The nanobody studied here covers a patch of strands and neighbouring loops on a BclA C-terminal domain-containing protein from Candidatus Borkfalkia. The surface is largely polar, with glycines in the loops and a few hydrophobic side chains on the strands. All structures and binding outcomes below are computed predictions, not measurements.

Target, possibly one domain of the full protein: METLTAYSTPSQVVDTGDPVVFDRTAAQTGTQITHADNSAEIQISQPGTYYAAYNGTAFPQPNASLPETNLLVFTLNGTQITGAATQHVFTTANETSAQSLSSVITVTTTPATLQVVSSGGAFGYSNTSLNIFKIG

Starting nanobody: QVQLVESGGGLVQPGRSLRLSCAASGYTGSIIGMAWYRQAPGKQRELVASIMFNDRTKYADSVKGRFTISRDNGKNTVYLQMNSLKPEDTAVYYCNVLSSGYWGQGTQVTVSS

Predicted structure:
């Protein structure tokens, strides 16, 4: 059984093109999925099929030029994973959005780096988690 | 296999220009973007400029107005046009595919009179 949960509770600001950082690993089984403290990177060391699920809260920054579109994607070694995107259009300054993003991920080349990448502007993120497990 | 090929570094006088290029190959999917970083001796590697292929560019404050990152149309090749070079720009410049562990070997830029 290969599993990992990375998370970060305090808020962080993530600018376009930058990944969401997870400051802790809450749980880990096995050795093929790894994460270092305060890292945006999930490292996968074996080929296979994985399931990843992200949850978090997003919100616009005080100086945002609204309306502003937030897009989150999964990337594997810098390549966007097809179909792994979630979007929200912020229209008011105090709005928050609960976001979820999940995908089956085929890993053929290792080592592989999985990240959650933000775009569309600078956004705040809080109460984030990323769960990954190997399914084949 | 993924390869990053950098070129364009060299020795130039202050006030002059250089253009760096980097091509990423070995990808079968759509990469999200590329970046230039630099590292001077004894200092940490710092972002110089990045380009997300479907979004905006970013620049370090120290290079805004002087450096321009651009992309070869529809390709995984990016350029860094470095104008009005200063001695403080002296560093090894590295190309990176965003959200990956893939880096070029670096190209030296030296700005000296």
């Amino acid at each position: 059984m290969e599993t990992l949960t990375a998370y970060s509770t305090p808020s962080q600001v993530v600018d376009t093109g930058d990944p969401v950082v997870f400051d802790r690993t809450a749980a880990q089984t096995g050795t093929q999925i790894t994460h270092a403290d305060n890292s945006a990177e999930i490292q996968i060391s074996q080929p296979g099929t994985y399931y990843a699920a992200y949850n978090g809260t997003a919100f616009p920054q005080p100086n945002a030029s609204l309306p502003e579109t937030n897009l989150l994607v999964f990337t594997l070694n810098g390549t966007q994973i097809t179909g792994a995107a979630t979007q929200h259009v912020f229209t008011t300054a105090n709005e928050t959005s609960a976001q979820s993003l999940s995908s089956v991920i085929t890993v053929t080349t290792t080592p592989a780096t999985l990240q959650v990448v933000s775009s569309g502007g600078a956004f705040g993120y809080s109460n984030t988690s990323l769960n990954i497990f190997k399914i084949g | 296999q993924v390869q990053l090929v950098e070129s364009g570094g060299g020795l130039v006088q202050p006030g002059r220009s250089l253009r760096l290029s980097c091509a990423a190959s070995g990808y079968t999917g759509s990469i999200i973007g590329m970046a230039w970083y630099r590292q001077a001796p004894g200092k940490q590697r710092e972002l110089v400029a990045s380009i997300m292929f479907n979004d905006r560019t970013k620049y370090a404050d120290s290079v805004k107005g002087r450096f321009t990152i651009s992309r070869d149309n529809g390709k995984n090749t990016v350029y860094l046009q470095m104008n009005s070079l200063k001695p403080e720009d002296t560093a090894v410049y590295y190309c990176n595919v965003l959200s990956s562990g893939y880096w070029g070997q670096g190209t030296q830029v030296t700005v000296s009179s």

Residues are numbered sequentially along each chain, without an antibody scheme. At the start, the binder's CDR1 and CDR3 meet the target loop from N77 to Q80, while CDR2 lies against T16 to D18, S119 and G120. Each variant is compared with the parent sequence, the best design so far.

What does Y102->I do in the binder's CDR3?

Result: It is predicted to be very harmful. Y102 hydrogen-bonds to and packs against target N77, whereas the variant has no reliable docking position. Isoleucine offers neither a hydroxyl nor a flat ring, so it probably suits this amide poorly.

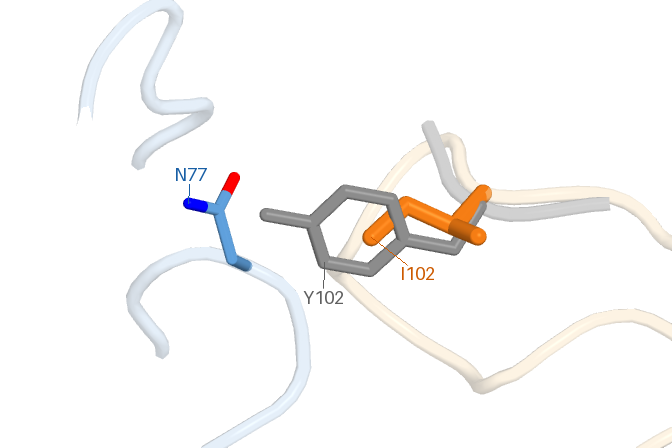
Y102->I overlaid on the parent's pose near target N77, with the old side chain gray, the new one orange and target residues blue. Each close-up shows one of several predicted models, with close polar atoms joined by dashes; a bond that most other predictions lack is treated as absent in the text.

How does S30->F fare in CDR1?

Result: The variant ranks far lower. S30 makes a backbone-to-backbone hydrogen bond with target Q80, and with phenylalanine the placement becomes uncertain. A bulky hydrophobic ring may fit badly beside this polar loop.

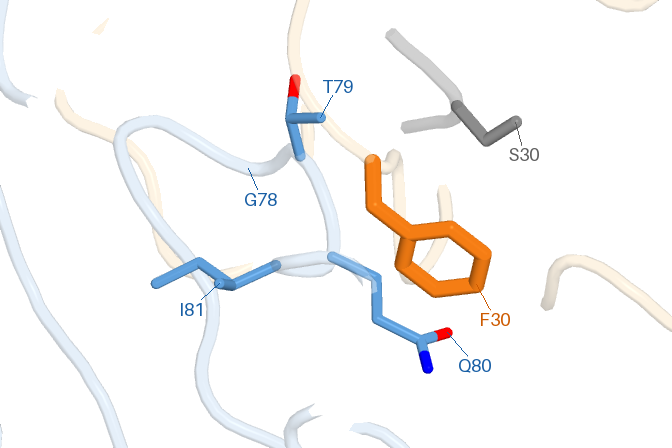
S30->F on the parent's pose, with target G78, T79, Q80 and I81.

What about V97->L in CDR3?

Result: Predicted binding is much weaker. V97 only grazes target G78, and the leucine variant finds no dependable pose. So faint a contact explains little, though valine's branching near the backbone may help shape CDR3.

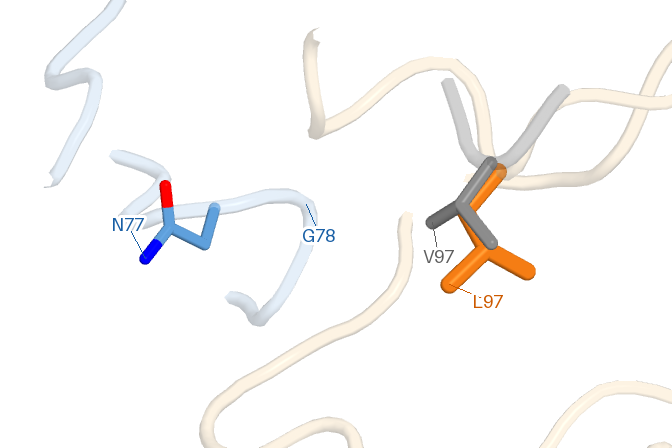
V97->L superimposed on the parent complex beside target N77 and G78.

What follows from M52->D in CDR2?

Result: This is a far poorer predicted binder. M52 rests on target G17 and S119, while the variant cannot be placed with confidence. Aspartate is shorter, costly to shield from water, and might be repelled by target D18.

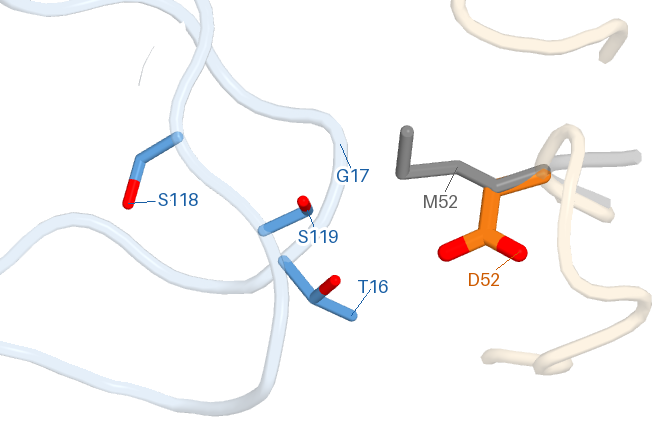
M52->D on the parent's pose, with target T16, G17, S118 and S119.

How do S30->F in CDR1 and L98->F in CDR3 behave together?

Result: The pair ranks far lower. In the parent, S30 bonds to the backbone of target Q80 and L98 brushes G17 and G78, but the variant has no settled pose. S30->F already does comparable damage alone, so the effect of L98->F stays unknown.

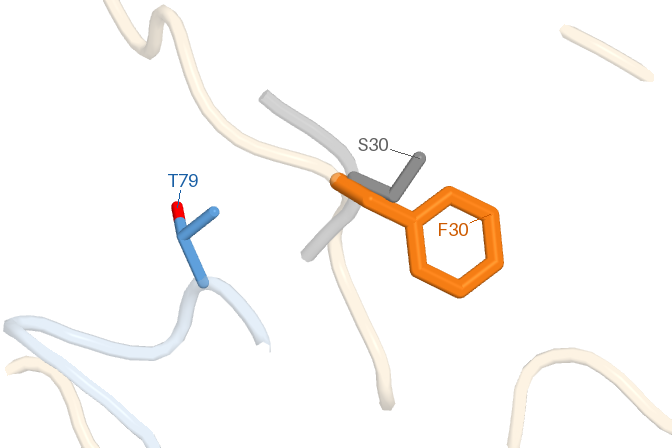
The S30->F edit of this variant, overlaid on the parent's pose near target T79.

What happens with S30->P?

Result: The edit is predicted to be strongly harmful, and the docking becomes uncertain. Proline lacks a backbone NH and restricts the chain's shape, either of which could upset the backbone bond that S30 makes with target Q80.

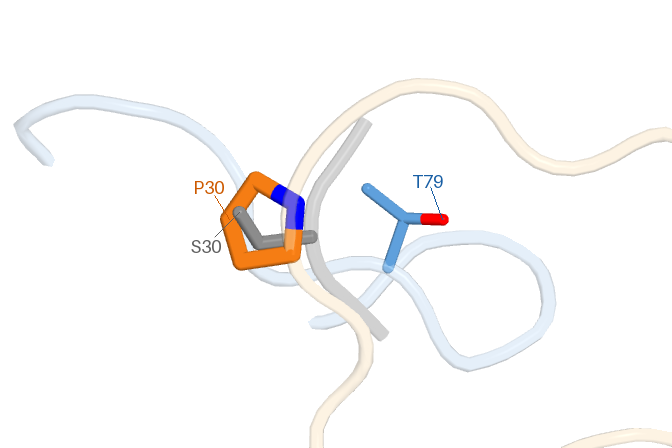
S30->P on the parent's pose beside target T79.

What is the effect of M52->H?

Result: Predicted binding is again much weaker, with no trustworthy pose to replace methionine's packing on target G17 and S119. Histidine and aspartate are both more polar and less pliable, suggesting that this spot prefers a flexible nonpolar chain.

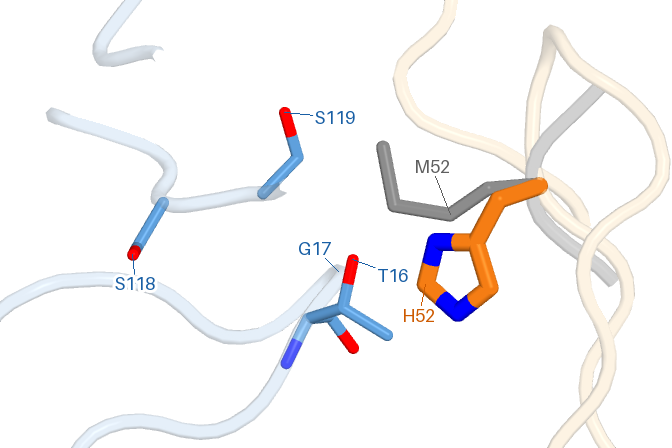
M52->H superimposed on the parent complex, with target T16, G17, S118 and S119.

Where does Y27->K in CDR1 leave the design?

Result: It ranks far lower. Y27 hydrogen-bonds to the backbone of target N77, and the lysine variant is not reliably docked. Lysine can donate hydrogen bonds too, but may lack the rigid shape that holds tyrosine's hydroxyl in place.

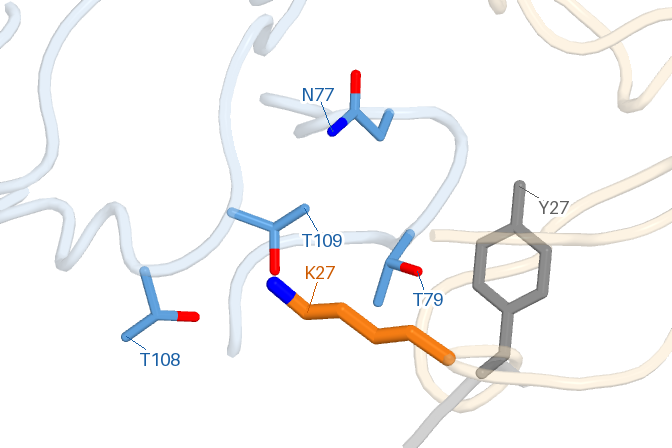
Y27->K on the parent's pose, with target N77, T79, T108 and T109.

How does S30->K fare?

Result: It gives a better predicted binder and joins the parent sequence. K30 keeps serine's backbone bond with target Q80 and adds no steady contact, so the contacts do not explain the gain. Lysine's flexible, water-friendly chain may fit where phenylalanine and proline do not.

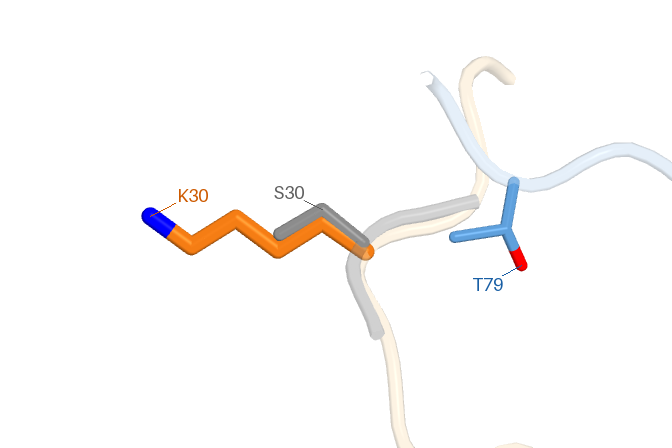
S30->K beside target T79.

What do S50->N and K58->R do together in CDR2?

Result: Predicted binding is much stronger, and both edits are carried forward. S50 has no steady target contact, whereas the longer N50 hydrogen-bonds to the backbone of target T16. R58 retains lysine's packing on T16, its bond to that backbone and its salt bridge with D18, and adds packing and a salt bridge with D15.

Arginine's broad charged end plausibly suits this acidic loop, but the credit cannot be divided between the edits. Meanwhile, binder R56 stops packing on target T16, and binder Y102 on N77.

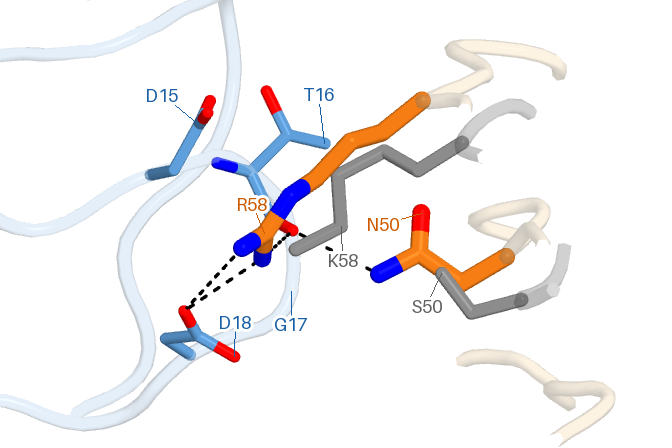
K58->R and S50->N with target D15, T16, G17 and D18.

What comes of L98->N in CDR3?

Result: The variant is a far poorer predicted binder. L98 only skims target G17 and G78, yet with asparagine the pose is unresolved. Leucine may provide hydrophobic support for the binder's own loops, which a polar amide would not.

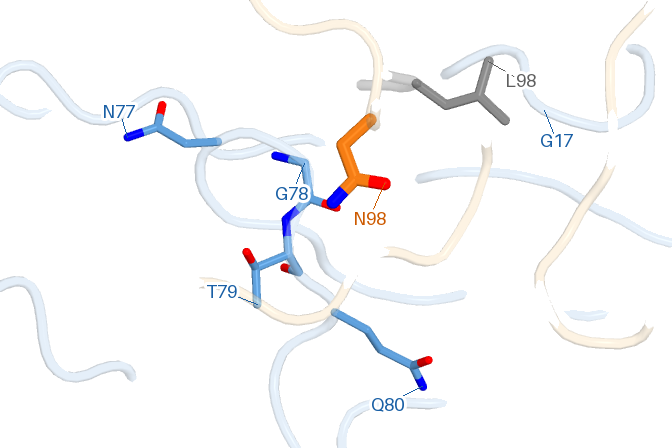
L98->N on the parent's pose, with target G17 and N77 to Q80.

And V97->Q, next door?

Result: It ranks far lower. Valine's light touch on target G78 gives way to an uncertain placement. Since nonpolar leucine and polar glutamine both fare badly, valine's compact shape may matter more than polarity.

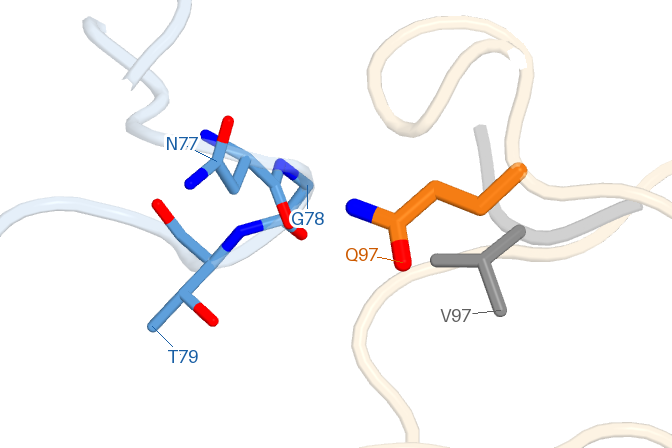
V97->Q overlaid on the parent complex near target N77, G78 and T79.

What if R58->K in CDR2 is combined with S100->T in CDR3?

Result: The combination is predicted to be very harmful, leaving no reliable pose. In the parent, R58 forms salt bridges with target D15 and D18, while S100 lightly touches N77, G78 and Q115. Lysine may lose the reach to D15, or threonine's methyl may crowd CDR3; this variant cannot separate the two.

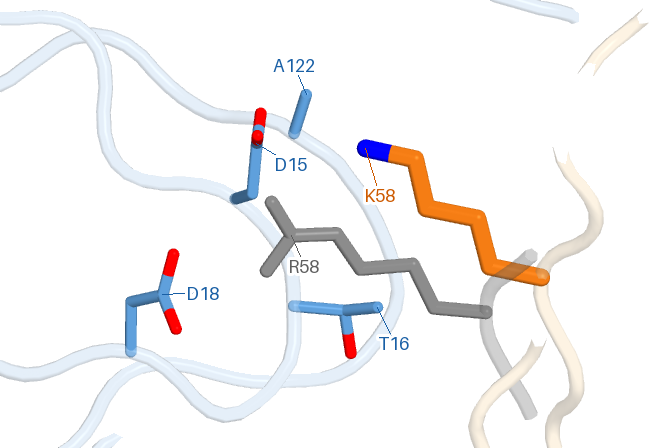
R58->K with target D15, T16, D18 and A122.

What does R56->N do in CDR2?

Result: The variant ranks higher and becomes the parent sequence. R56 packs on target G120 and bonds to its backbone, whereas N56 hydrogen-bonds to S119. The shorter, neutral amide may let the binder settle differently. Binder Y27 gains packing on T79, M52 packs on S119, and I31 gains a backbone hydrogen bond to Q80, although binder S99 loses a hydrogen bond to T75.

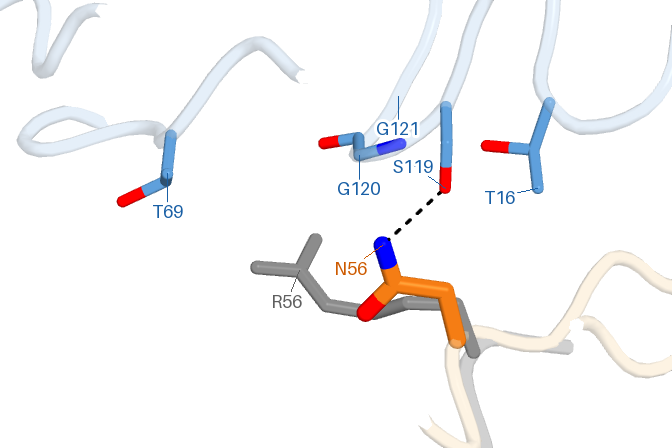
R56->N with target T16, T69, S119, G120 and G121.

How do G29->H in CDR1 and N56->R in CDR2 fare together?

Result: Predicted binding is much weaker. The parent's G29 just brushes target T79 and its N56 bonds to S119, while the variant lacks a convincing pose. The previous parent docks with R56 and differs from this variant only at position 29, which implicates histidine. CDR1 may need glycine's small size or backbone freedom.

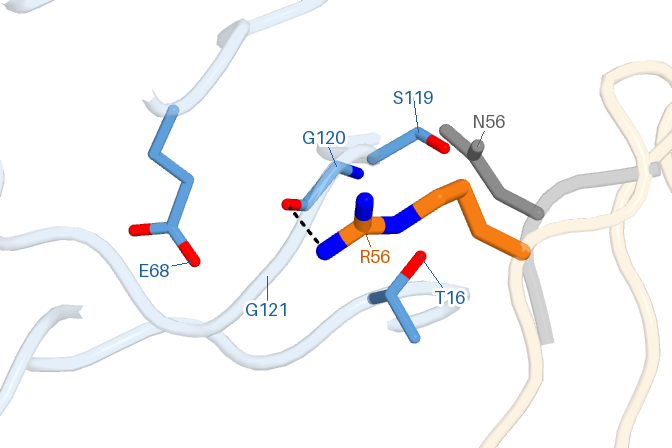
N56->R with target T16, E68, S119, G120 and G121.

What about S100->N in CDR3?

Result: This makes a far poorer predicted binder. S100 sits in slight contact with target N77 and G78, and the asparagine variant has no secure placement. Both replacements tried here are larger than serine, so space may be tight, though only asparagine is tested alone.

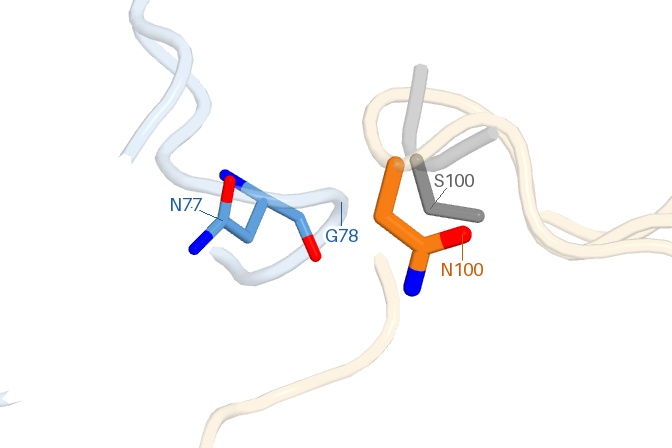
S100->N on the parent's pose beside target N77 and G78.

What is the effect of K30->F in CDR1?

Result: It ranks far lower. In this parent, K30 packs on target Q80 as well as bonding to its backbone, and F30 keeps only the bond. Binder Y27 also loses its packing on T79, and I31 its backbone bond to Q80. The ring appears to disturb how CDR1 lies along the target loop.

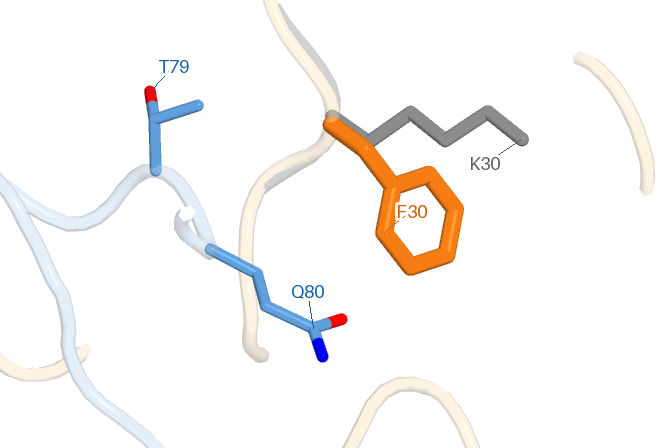
K30->F with target T79 and Q80.

The best design overall carries S30->K, S50->N, R56->N and K58->R. It ranks far higher than the start, and its interface is predicted with confidence.

Final nanobody: QVQLVESGGGLVQPGRSLRLSCAASGYTGKIIGMAWYRQAPGKQRELVANIMFNDNTRYADSVKGRFTISRDNGKNTVYLQMNSLKPEDTAVYYCNVLSSGYWGQGTQVTVSS

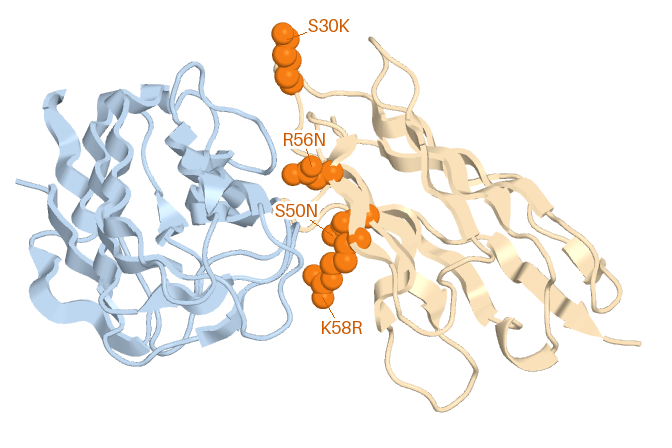
The final complex, with the target pale blue, the binder pale orange and the side chains that differ from the start as orange spheres.

The predictions favor a binder that follows the target's G78 to Q80 loop closely, through backbone hydrogen bonds from binder K30, I31, I32 and S99. Position 30 does best with flexible lysine, and tyrosine at 27 packs on target T79. Hydrophobic side chains cover the strands, with binder I32 on T75 and V117, and F53 on L71 and V73, while binder S99 bonds to Q115. These last three binder positions are never edited, so their preferences are untested.

In CDR2, the predictions favor arginine at 58 facing target D15 and D18, together with asparagine at 50 for the T16 backbone. Pliable methionine at 52 suits G17 and S119, and a short amide at 56 suits S119.

They disfavor phenylalanine or proline at 30, aspartate or histidine at 52, lysine at 27 and isoleucine at 102. Binder G29, V97, L98 and S100 also seem best left alone: they hardly contact the target, yet every variant that changes one is a much poorer predicted binder.